Client: My antibody Fv covers a surface of helix, strand and loop on a bacterial DUF2442 domain-containing protein, including the end of the chain shown.

Target sequence: MLRGQLPTSALAKSVAFDDSMMHVTLIDGRVISVPILWFPLLRDATSEQRKKYEIGGGGISLHWEDIDEDISVAGLMAGADMNSL

Starting Fv: VH: DVQLQESGPSLVKPSQTLSLTCSVTGDSITSIFWSWIRKFPGNRLEYMGYVAFKGRTYYNPSLKSRISITRDTSKNQYYLDLNSVTTEDTATYYCANRSLFYWGQGTLVTVSA VL: DIVLTQSPATLSVTPGNSVSLSCRASQSVGLYLHWYQQKSHESPRLLIKAASILASGIPSRFSGSGSGTDFTLSINSVETEDFGMYFCQQKKSKTRTFGGGTKLEIK

Modelled complex:
């Protein structure tokens, strides 16, 4: 895999939250779970704000326009603290 | 790796439009979300605005009537247009991703008669 | 706009000594404050994100602390490569703002 390219299988289908975690379901059926605390804008957001997301580029990114948060799905897969766009 | 390069004129006359291009190479995900920032003489930094998902823009209210940020995704290029410039718009202009993790080298634009 | 006030404006230090730089916000920005370094003729470089998280590749002599309105960047045992400008920047609002900067210079 060349640096900076996203695997085709790392495409988000949906996002859900529980008390401490954000769960991103991929099109291939895997689920990536990451702490909400990694994303201060999501941590401080209301439940309704967290639900108002859009999936970009056919699944490569996640967008919360109301709170100005954008996340790379490939970044979530890598577990890097550079996930925010 | 992501690489950014500003280009455009270094000298613009007052009342004209300052037009700059940011060329981006590397990771295509980061090419969706780009900002322009400028640094005035005396080291004051001003965030100018961004273009984001689905082409949505945000502009600093102090520039709102004069600024336009656009993009051409087929060329991986981002554009700044600042209308009706004065000598107070003399600054070093940077493009950067919206998170401000990646910055171009900057280009000095002087506004002078 | 959220105003960020940095102090001191200039800090003269002998290499090997430690320093602290202050950034104060006019209203709470929570943890949404970042620190940047800018050396002469270079673009800004991210040092600290979210008040205290060291950016990739940044030496551990740099650290950040604070939340809300009062933030500190600390440099333990300053090296000659550390001289330059330091800016804080908030991401709480869409109109992102920067502090006026602190110049770190050799004494």
């Amino acid at each position: 895999m060349l640096r900076g390219q996203l695997p085709t299988s790392a495409l988000a289908k949906s996002v859900a939250f529980d008390d401490s975690m954000m769960h991103v379901t991929l099109i291939d059926g895997r689920v990536i779970s990451v702490p909400i605390l990694w994303f201060p804008l999501l941590r401080d957001a209301t439940s309704e704000q967290r639900k108002k997301y859009e999936i970009g580029g056919g699944g490569i990114s996640l967008h919360w326009e109301d709170i100005d948060e954008d996340i790379s799905v490939a970044g979530l897969m890598a577990g890097a603290d550079m996930n925010s766009l | 790796d992501v690489q950014l390069q500003e280009s455009g004129p270094s000298l613009v006359k007052p009342s004209q439009t300052l037009s700059l291009t940011c060329s981006v190479t590397g990771d295509s995900i980061t090419s969706i979300f780009w900002s322009w920032i400028r640094k005035f003489p005396g080291n004051r930094l001003e965030y100018m605005g961004y273009v984001a998902f689905k082409g949505r823009t945000y502009y600093n209210p102090s520039l709102k009537s004069r600024i336009s940020i656009t993009r051409d995704t087929s060329k991986n290029q981002y554009y700044l247009d600042l209308n009706s410039v004065t000598t107070e718009d003399t600054a070093t202009y940077y493009c950067a991703n919206r998170s401000l993790f990646y910055w171009g080298q900057g280009t000095l634009v002087t506004v002078s008669a | 706009d959220i105003v960020l006030t940095q102090s001191p404006a200039t800090l003269s230090v002998t290499p090997g000594n430690s320093v602290s730089l202050s950034c104060r916000a006019s209203q709470s920005v929570g943890l949404y404050l970042h620190w940047y370094q800018q050396k002469s003729h270079e673009s800004p470089r991210l040092l600290i994100k979210a008040a205290s998280i060291l950016a990739s590749g940044i030496p551990s002599r740099f650290s950040g602390s604070g939340s809300g309105t009062d933030f500190t960047l600390s440099i333990n045992s300053v090296e000659t490569e550390d001289f330059g400008m330091y800016f804080c920047q908030q991401k709480k609002s869409k109109t992102r703002t920067f502090g006026g900067g602190t110049k770190l210079e050799i004494k």

What does that surface offer?

Consultant: It mixes acidic side chains, such as Glu54, Glu65, Asp68 and Asp70, with nonpolar ones, such as Pro40, Leu41, Ile60 and the terminal Leu85. All structures and binding changes here are computed, not measured. H: and L: mark the antibody's heavy and light chains, numbered sequentially along each, and target residues have no prefix. Each trial is compared with the parent sequence, the best design so far.

Client: What happens with H:Arg56 to Lys, L:Tyr32 to Phe and L:Lys91 to Leu?

Consultant: Computed binding goes down. In the parent, H:Arg56 forms a salt bridge with Glu65, L:Tyr32 hydrogen-bonds to Asp44 and the backbone of Pro40 and Leu41, and L:Lys91 rests against Leu41. Phenylalanine lacks the hydroxyl for those bonds, but the variant has no reliable placement, so the cause is unclear.

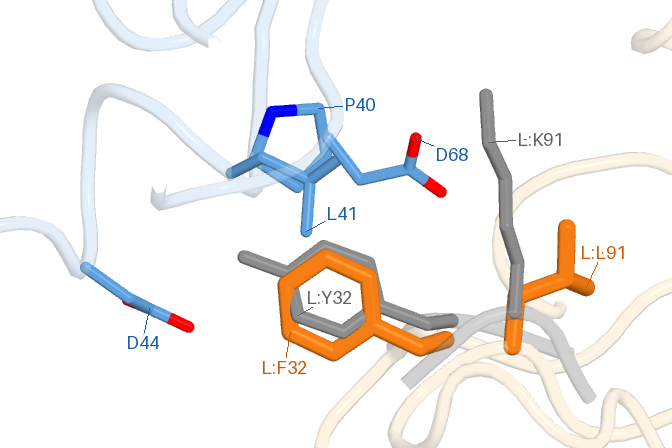
L:Tyr32 to Phe and L:Lys91 to Leu are overlaid on the parent pose near Pro40, Leu41, Asp44 and Asp68, with old side chains gray, new ones orange and target residues blue. These views use one predicted model apiece and draw its polar contacts as dashes; the text goes by what most predictions agree on, which may be fewer bonds.

Client: And H:Asp27 to Asn, H:Phe53 to Leu and H:Phe101 to Leu?

Consultant: These are predicted to impair binding, and the model settles on no clear pose. Only H:Phe53, in CDR-H2, has substantial contacts to lose, lying against Glu54, Gly56 and His63.

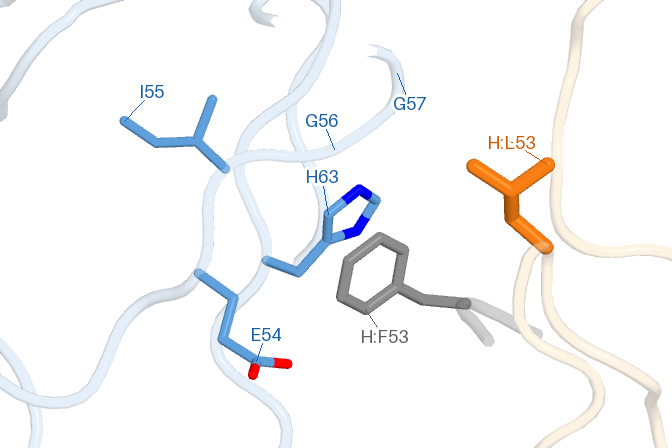
H:Phe53 to Leu is overlaid on the parent pose beside Glu54, Gly56 and His63.

Client: What about H:Phe53 to Leu alone?

Consultant: Predicted affinity is lower, again with an uncertain pose. In this parent, the flat ring probably covers Gly56 and His63 better than a smaller, branched side chain can.

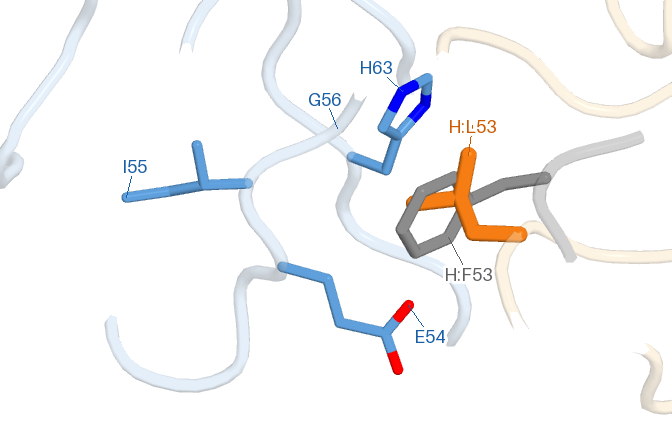
H:Phe53 to Leu is shown with Glu54, Ile55, Gly56 and His63.

Client: How do H:Ser28 to Thr, L:Lys49 to Asn and L:Lys94 to Tyr fare?

Consultant: They are predicted to diminish binding. The framework residue L:Lys49 forms a salt bridge with Asp81, which neutral asparagine cannot keep, while the other two positions have little or no contact. That loss is plausible, but no dependable pose confirms it.

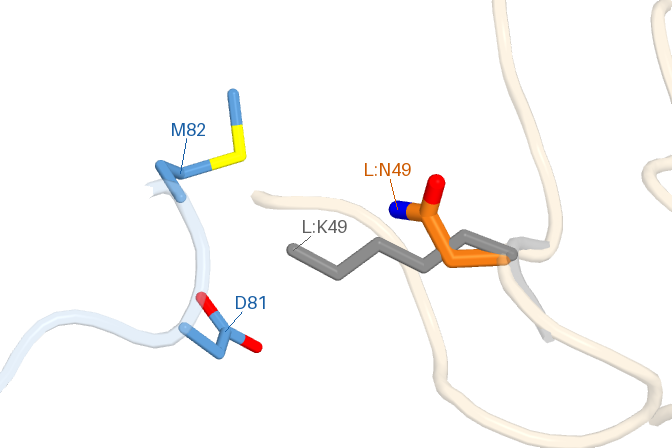
L:Lys49 to Asn is overlaid on the parent pose near Asp81 and Met82.

Client: Suppose the only substitution is H:Arg56 to Lys.

Consultant: Computed binding is about unchanged, so the parent stays. Lysine still lies against Glu65 but loses the salt bridge, suggesting that this pairing is dispensable here.

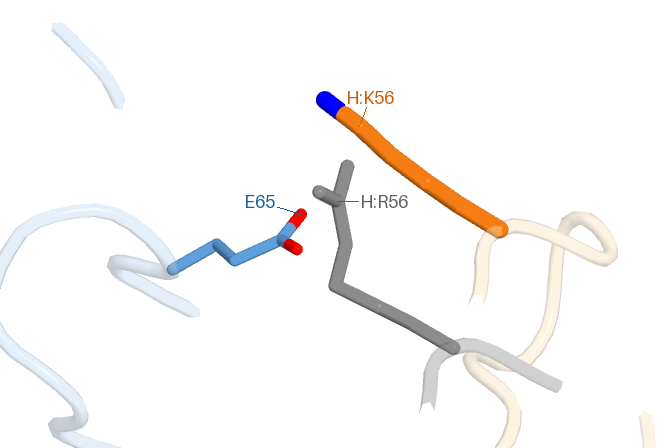
H:Arg56 to Lys is shown beside Glu65.

Client: What does H:Phe53 to Ser do?

Consultant: Computed binding goes down, with no trustworthy pose. Tiny, polar serine presumably cannot replace the ring's cover over Glu54, Gly56 and His63.

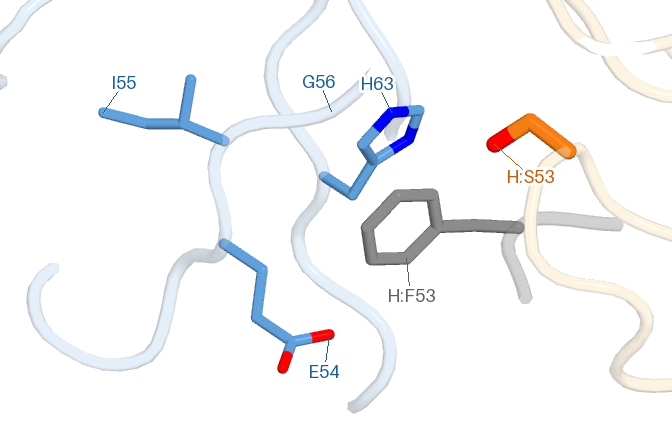
H:Phe53 to Ser is overlaid on the parent pose near Glu54, Gly56 and His63.

Client: And H:Ser31 to Asp with L:Ser56 to Ala?

Consultant: The pair is predicted to impair binding. Neither serine has a steady target contact and the variant's placement is uncertain, so the contacts offer no explanation.

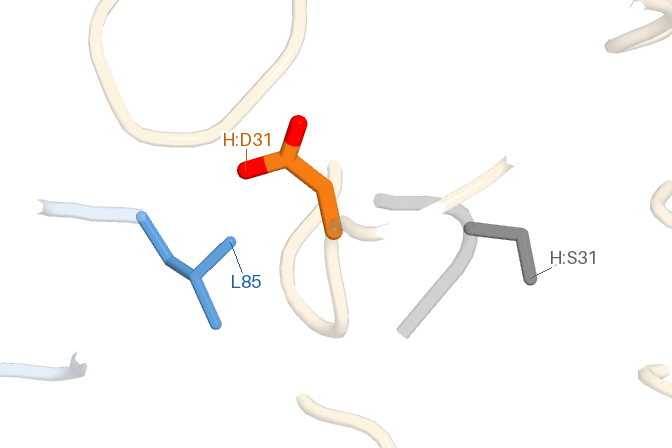
H:Ser31 to Asp is overlaid on the parent pose near Leu85.

Client: What follows from H:Tyr50 to His and L:Tyr32 to Phe?

Consultant: Predicted affinity is much the same, and neither is kept. The pose shifts, with histidine preserving tyrosine's hydrogen bond to Asp68. L:Phe32 still touches Pro40 but loses the hydroxyl's bonds, which appear expendable in this combination.

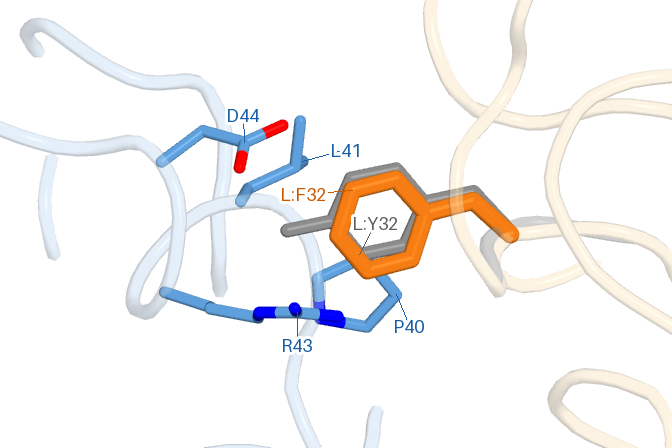
L:Tyr32 to Phe is shown near Pro40, Leu41, Arg43 and Asp44, with the old binder overlaid on the new pose.

Client: How about H:Phe33 to Arg with L:Leu31 to Asp?

Consultant: Computed binding goes up, and this becomes the parent sequence. In CDR-H1, phenylalanine's packing against His63, Asp70 and Leu85 gives way to arginine's salt bridges with Asp68 and Asp70. In CDR-L1, leucine only grazes Arg43, whereas aspartate pairs with it, despite the like-charged Asp44 nearby. Both plausibly match the local charge better, but they arrive together and the pose shifts, so neither earns sole credit.

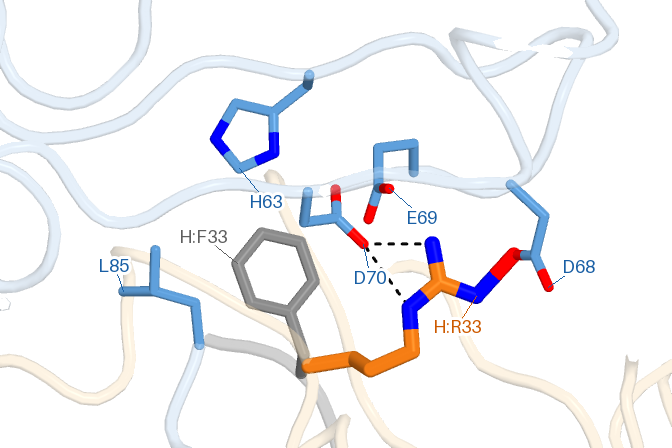
H:Phe33 to Arg is shown with His63, Asp68, Glu69, Asp70 and Leu85.

Client: From there, what of H:Ile32 to Leu, H:Ala52 to Ser and H:Phe53 to Leu?

Consultant: They are predicted to boost binding, and all three carry forward. The pose moves again. H:Leu32 meets Leu85, a nonpolar match, instead of Asp70, Ile71 and Ser72. H:Ser52 brushes Glu65, and H:Leu53 retains only His63. Elsewhere, H:Ser31 gains a backbone hydrogen bond to Ser61, and H:Tyr50 bonds to Glu65. Leucine at H:53 lowers predicted affinity in the starting design, so its effect may depend on context, or its companions may outweigh a cost.

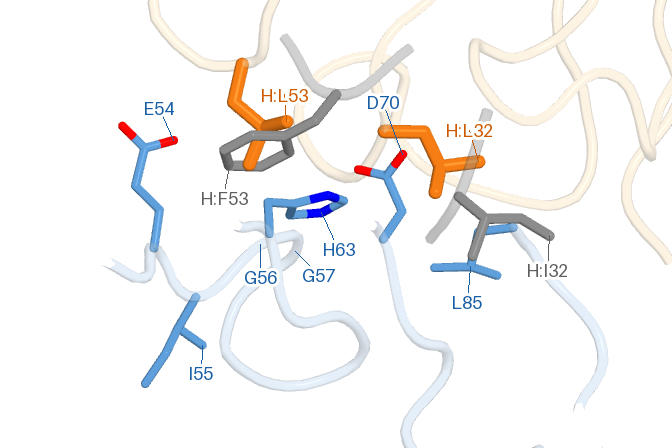
H:Phe53 to Leu and H:Ile32 to Leu are shown with Glu54, Gly56, His63, Asp70 and Leu85.

Client: What about H:Asp27 to Tyr?

Consultant: Predicted affinity is higher, giving a new parent sequence. Aspartate scarcely reaches Ile60, while tyrosine packs against Ile60 and Leu85. A large ring probably suits this nonpolar patch better than a short, charged group.

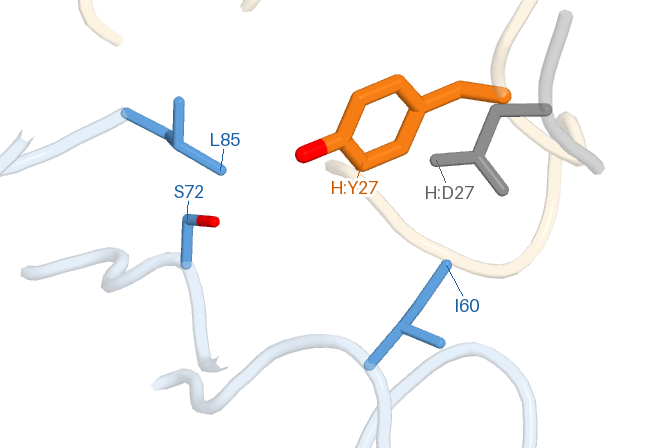
H:Asp27 to Tyr is shown with Ile60, Ser72 and Leu85.

Client: And H:Ser31 to Asp with L:Lys91 to Arg?

Consultant: Computed binding holds about level, so the parent stays. H:Asp31 keeps serine's backbone bonds to Ser61 and His63 and adds a bond to the Gly57 backbone. L:Arg91 stays against Leu41, trading a hydrogen bond with Ser84 for a backbone bond to Asp68 and a salt bridge with Glu69. Added polar contacts need not pay, perhaps because burying charges costs hydration.

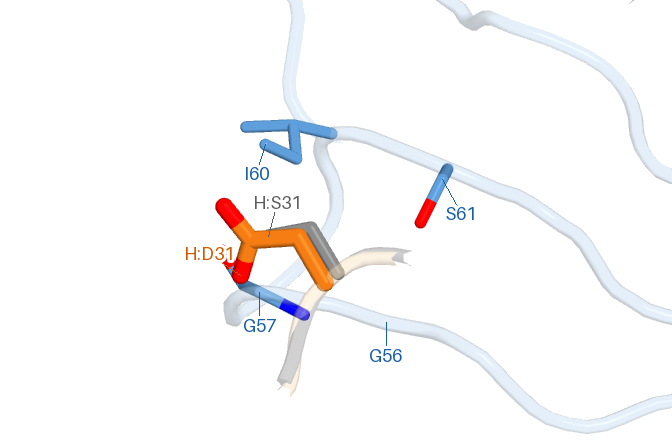
H:Ser31 to Asp is shown with Gly56, Gly57, Ile60 and Ser61.

Client: What happens with H:Tyr50 to Arg and H:Arg56 to Lys?

Consultant: Computed binding goes down sharply. Tyrosine packs against Glu65 and hydrogen-bonds to it, whereas arginine merely skims Asp68. H:Arg56, which pairs with Glu54 in this parent, becomes a lysine with no stable contact. Either loss could matter, since the earlier tolerance of that lysine belongs to another pose. Positive charge near acids seems insufficient without the geometry to reach them.

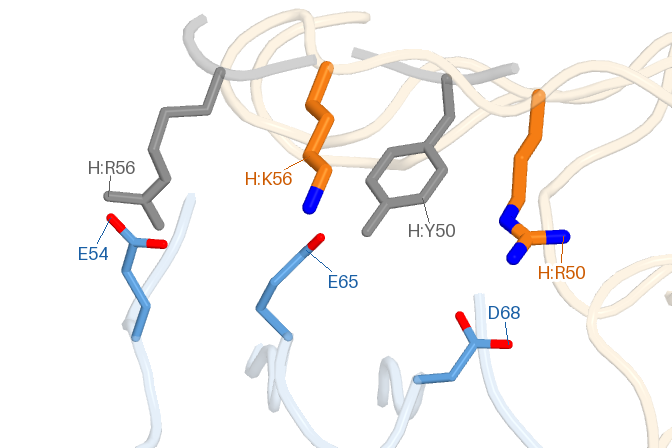
H:Tyr50 to Arg and H:Arg56 to Lys are shown with Glu54, Glu65 and Asp68.

Client: How does H:Leu53 to Asn fare?

Consultant: It is predicted to diminish binding. Asparagine still touches His63, but H:Arg33 loses its salt bridge with Glu65. A polar amide may be a poorer cover for the histidine ring, consistent with serine's earlier result.

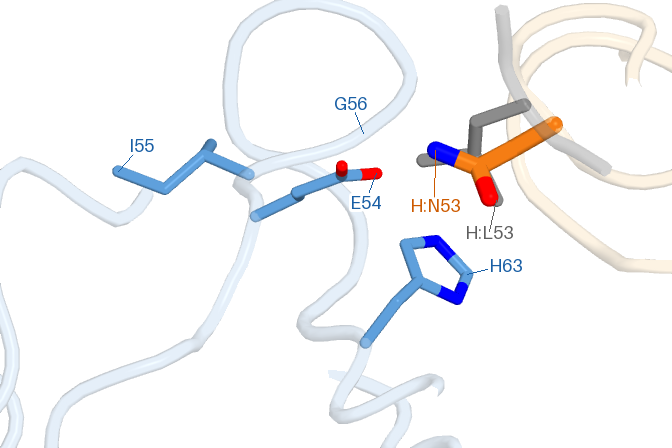
H:Leu53 to Asn is shown with Glu54, Gly56 and His63.

Client: What about H:Ser99 to Gly with L:Arg96 to Lys?

Consultant: The pair is predicted to improve binding and joins the parent sequence. In CDR-H3, serine only lightly touches Ser84 and Leu85, while glycine makes a backbone-to-backbone hydrogen bond with Leu85, perhaps because the loop can approach more closely. In CDR-L3, lysine gives up arginine's salt bridge with Asp68. Their separate effects are unknown.

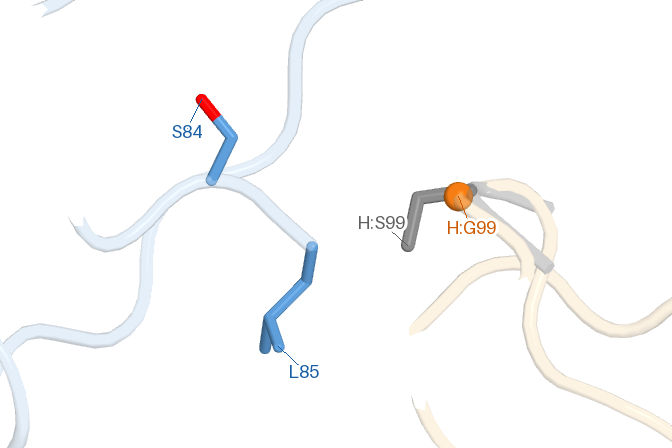
H:Ser99 to Gly is shown beside Ser84 and Leu85.

Client: And H:Arg33 to Lys, H:Leu53 to Ala and L:Leu54 to Ile?

Consultant: Predicted affinity is far lower. Lysine keeps the bridges to Asp68 and Asp70 but misses Glu65, which arginine's broader charged head also reaches. Alanine offers His63 less surface, and L:Ile54 loses a faint contact with Asp81. H:Tyr50 also loses its bond to Glu65, while H:Leu32 and H:Asn97 let go of Leu85. No single substitution can be blamed.

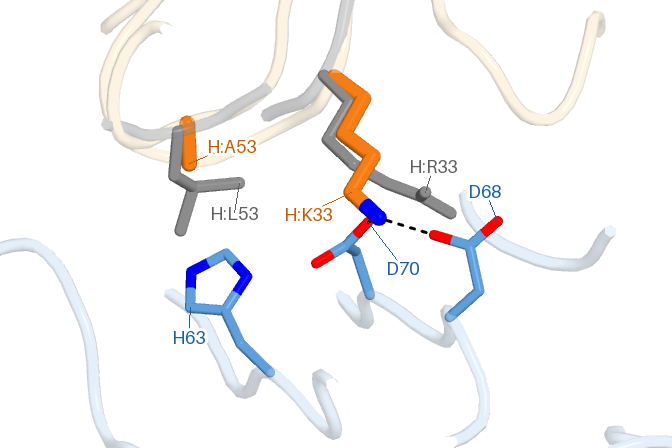
H:Arg33 to Lys and H:Leu53 to Ala are shown near His63, Asp68 and Asp70, with the old binder overlaid on the new pose.

Client: What do H:Gly99 to Pro and L:Lys91 to Arg do?

Consultant: Computed binding barely moves, and the parent stays. Proline, lacking an amide hydrogen, loses the backbone bond to Leu85 but packs against Asp70, Ser84 and Leu85, which may compensate. L:Arg91 loses lysine's contact with Leu41, while L:Lys96 gains a salt bridge with Asp68.

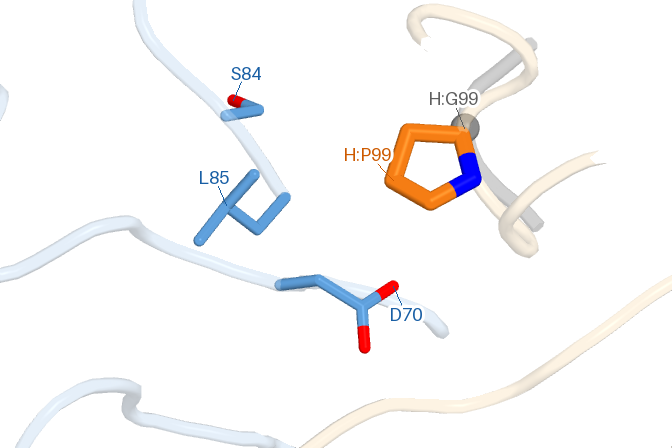
H:Gly99 to Pro is shown with Asp70, Ser84 and Leu85.

Client: Which design is best overall?

Consultant: It is the parent carrying H:Tyr27, H:Leu32, H:Arg33, H:Ser52, H:Leu53, H:Gly99, L:Asp31 and L:Lys96. Its predicted affinity is far higher than the starting design's, although the modelled interface is only moderately confident.

Its sequence is: VH: DVQLQESGPSLVKPSQTLSLTCSVTGYSITSLRWSWIRKFPGNRLEYMGYVSLKGRTYYNPSLKSRISITRDTSKNQYYLDLNSVTTEDTATYYCANRGLFYWGQGTLVTVSA VL: DIVLTQSPATLSVTPGNSVSLSCRASQSVGDYLHWYQQKSHESPRLLIKAASILASGIPSRFSGSGSGTDFTLSINSVETEDFGMYFCQQKKSKTKTFGGGTKLEIK

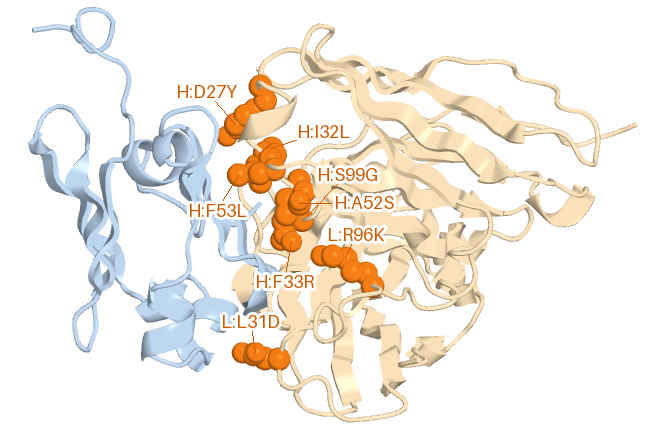
The final complex is shown with the target pale blue, the binder pale orange and side chains that differ from the start as orange spheres.

Client: So what does this target want from a binder?

Consultant: The predictions favor well-placed positive charge at the acidic patch, with H:Arg33 spanning Glu65, Asp68 and Asp70, H:Arg98 joining at Asp68, and H:Arg56 meeting Glu54. They favor a hydrogen-bonding ring at H:50 for Glu65, and an acid at L:31 for Arg43, beside L:Tyr32 on Pro40 and Leu41.

They also favor nonpolar cover, with H:Tyr27 on Ile60, a sizeable hydrophobic side chain at H:53 on His63, and H:Leu32, H:Phe101 and H:Tyr102 around Leu85, whose backbone bonds to H:Asn97 and H:Gly99. Much of this rests on combined substitutions; only the gain from H:Tyr27 is isolated.

They disfavor small or polar residues at H:53, and combinations that replace H:Arg33 with lysine or H:Tyr50 with arginine. Extra charge or extra contacts alone are no guarantee of better predicted binding.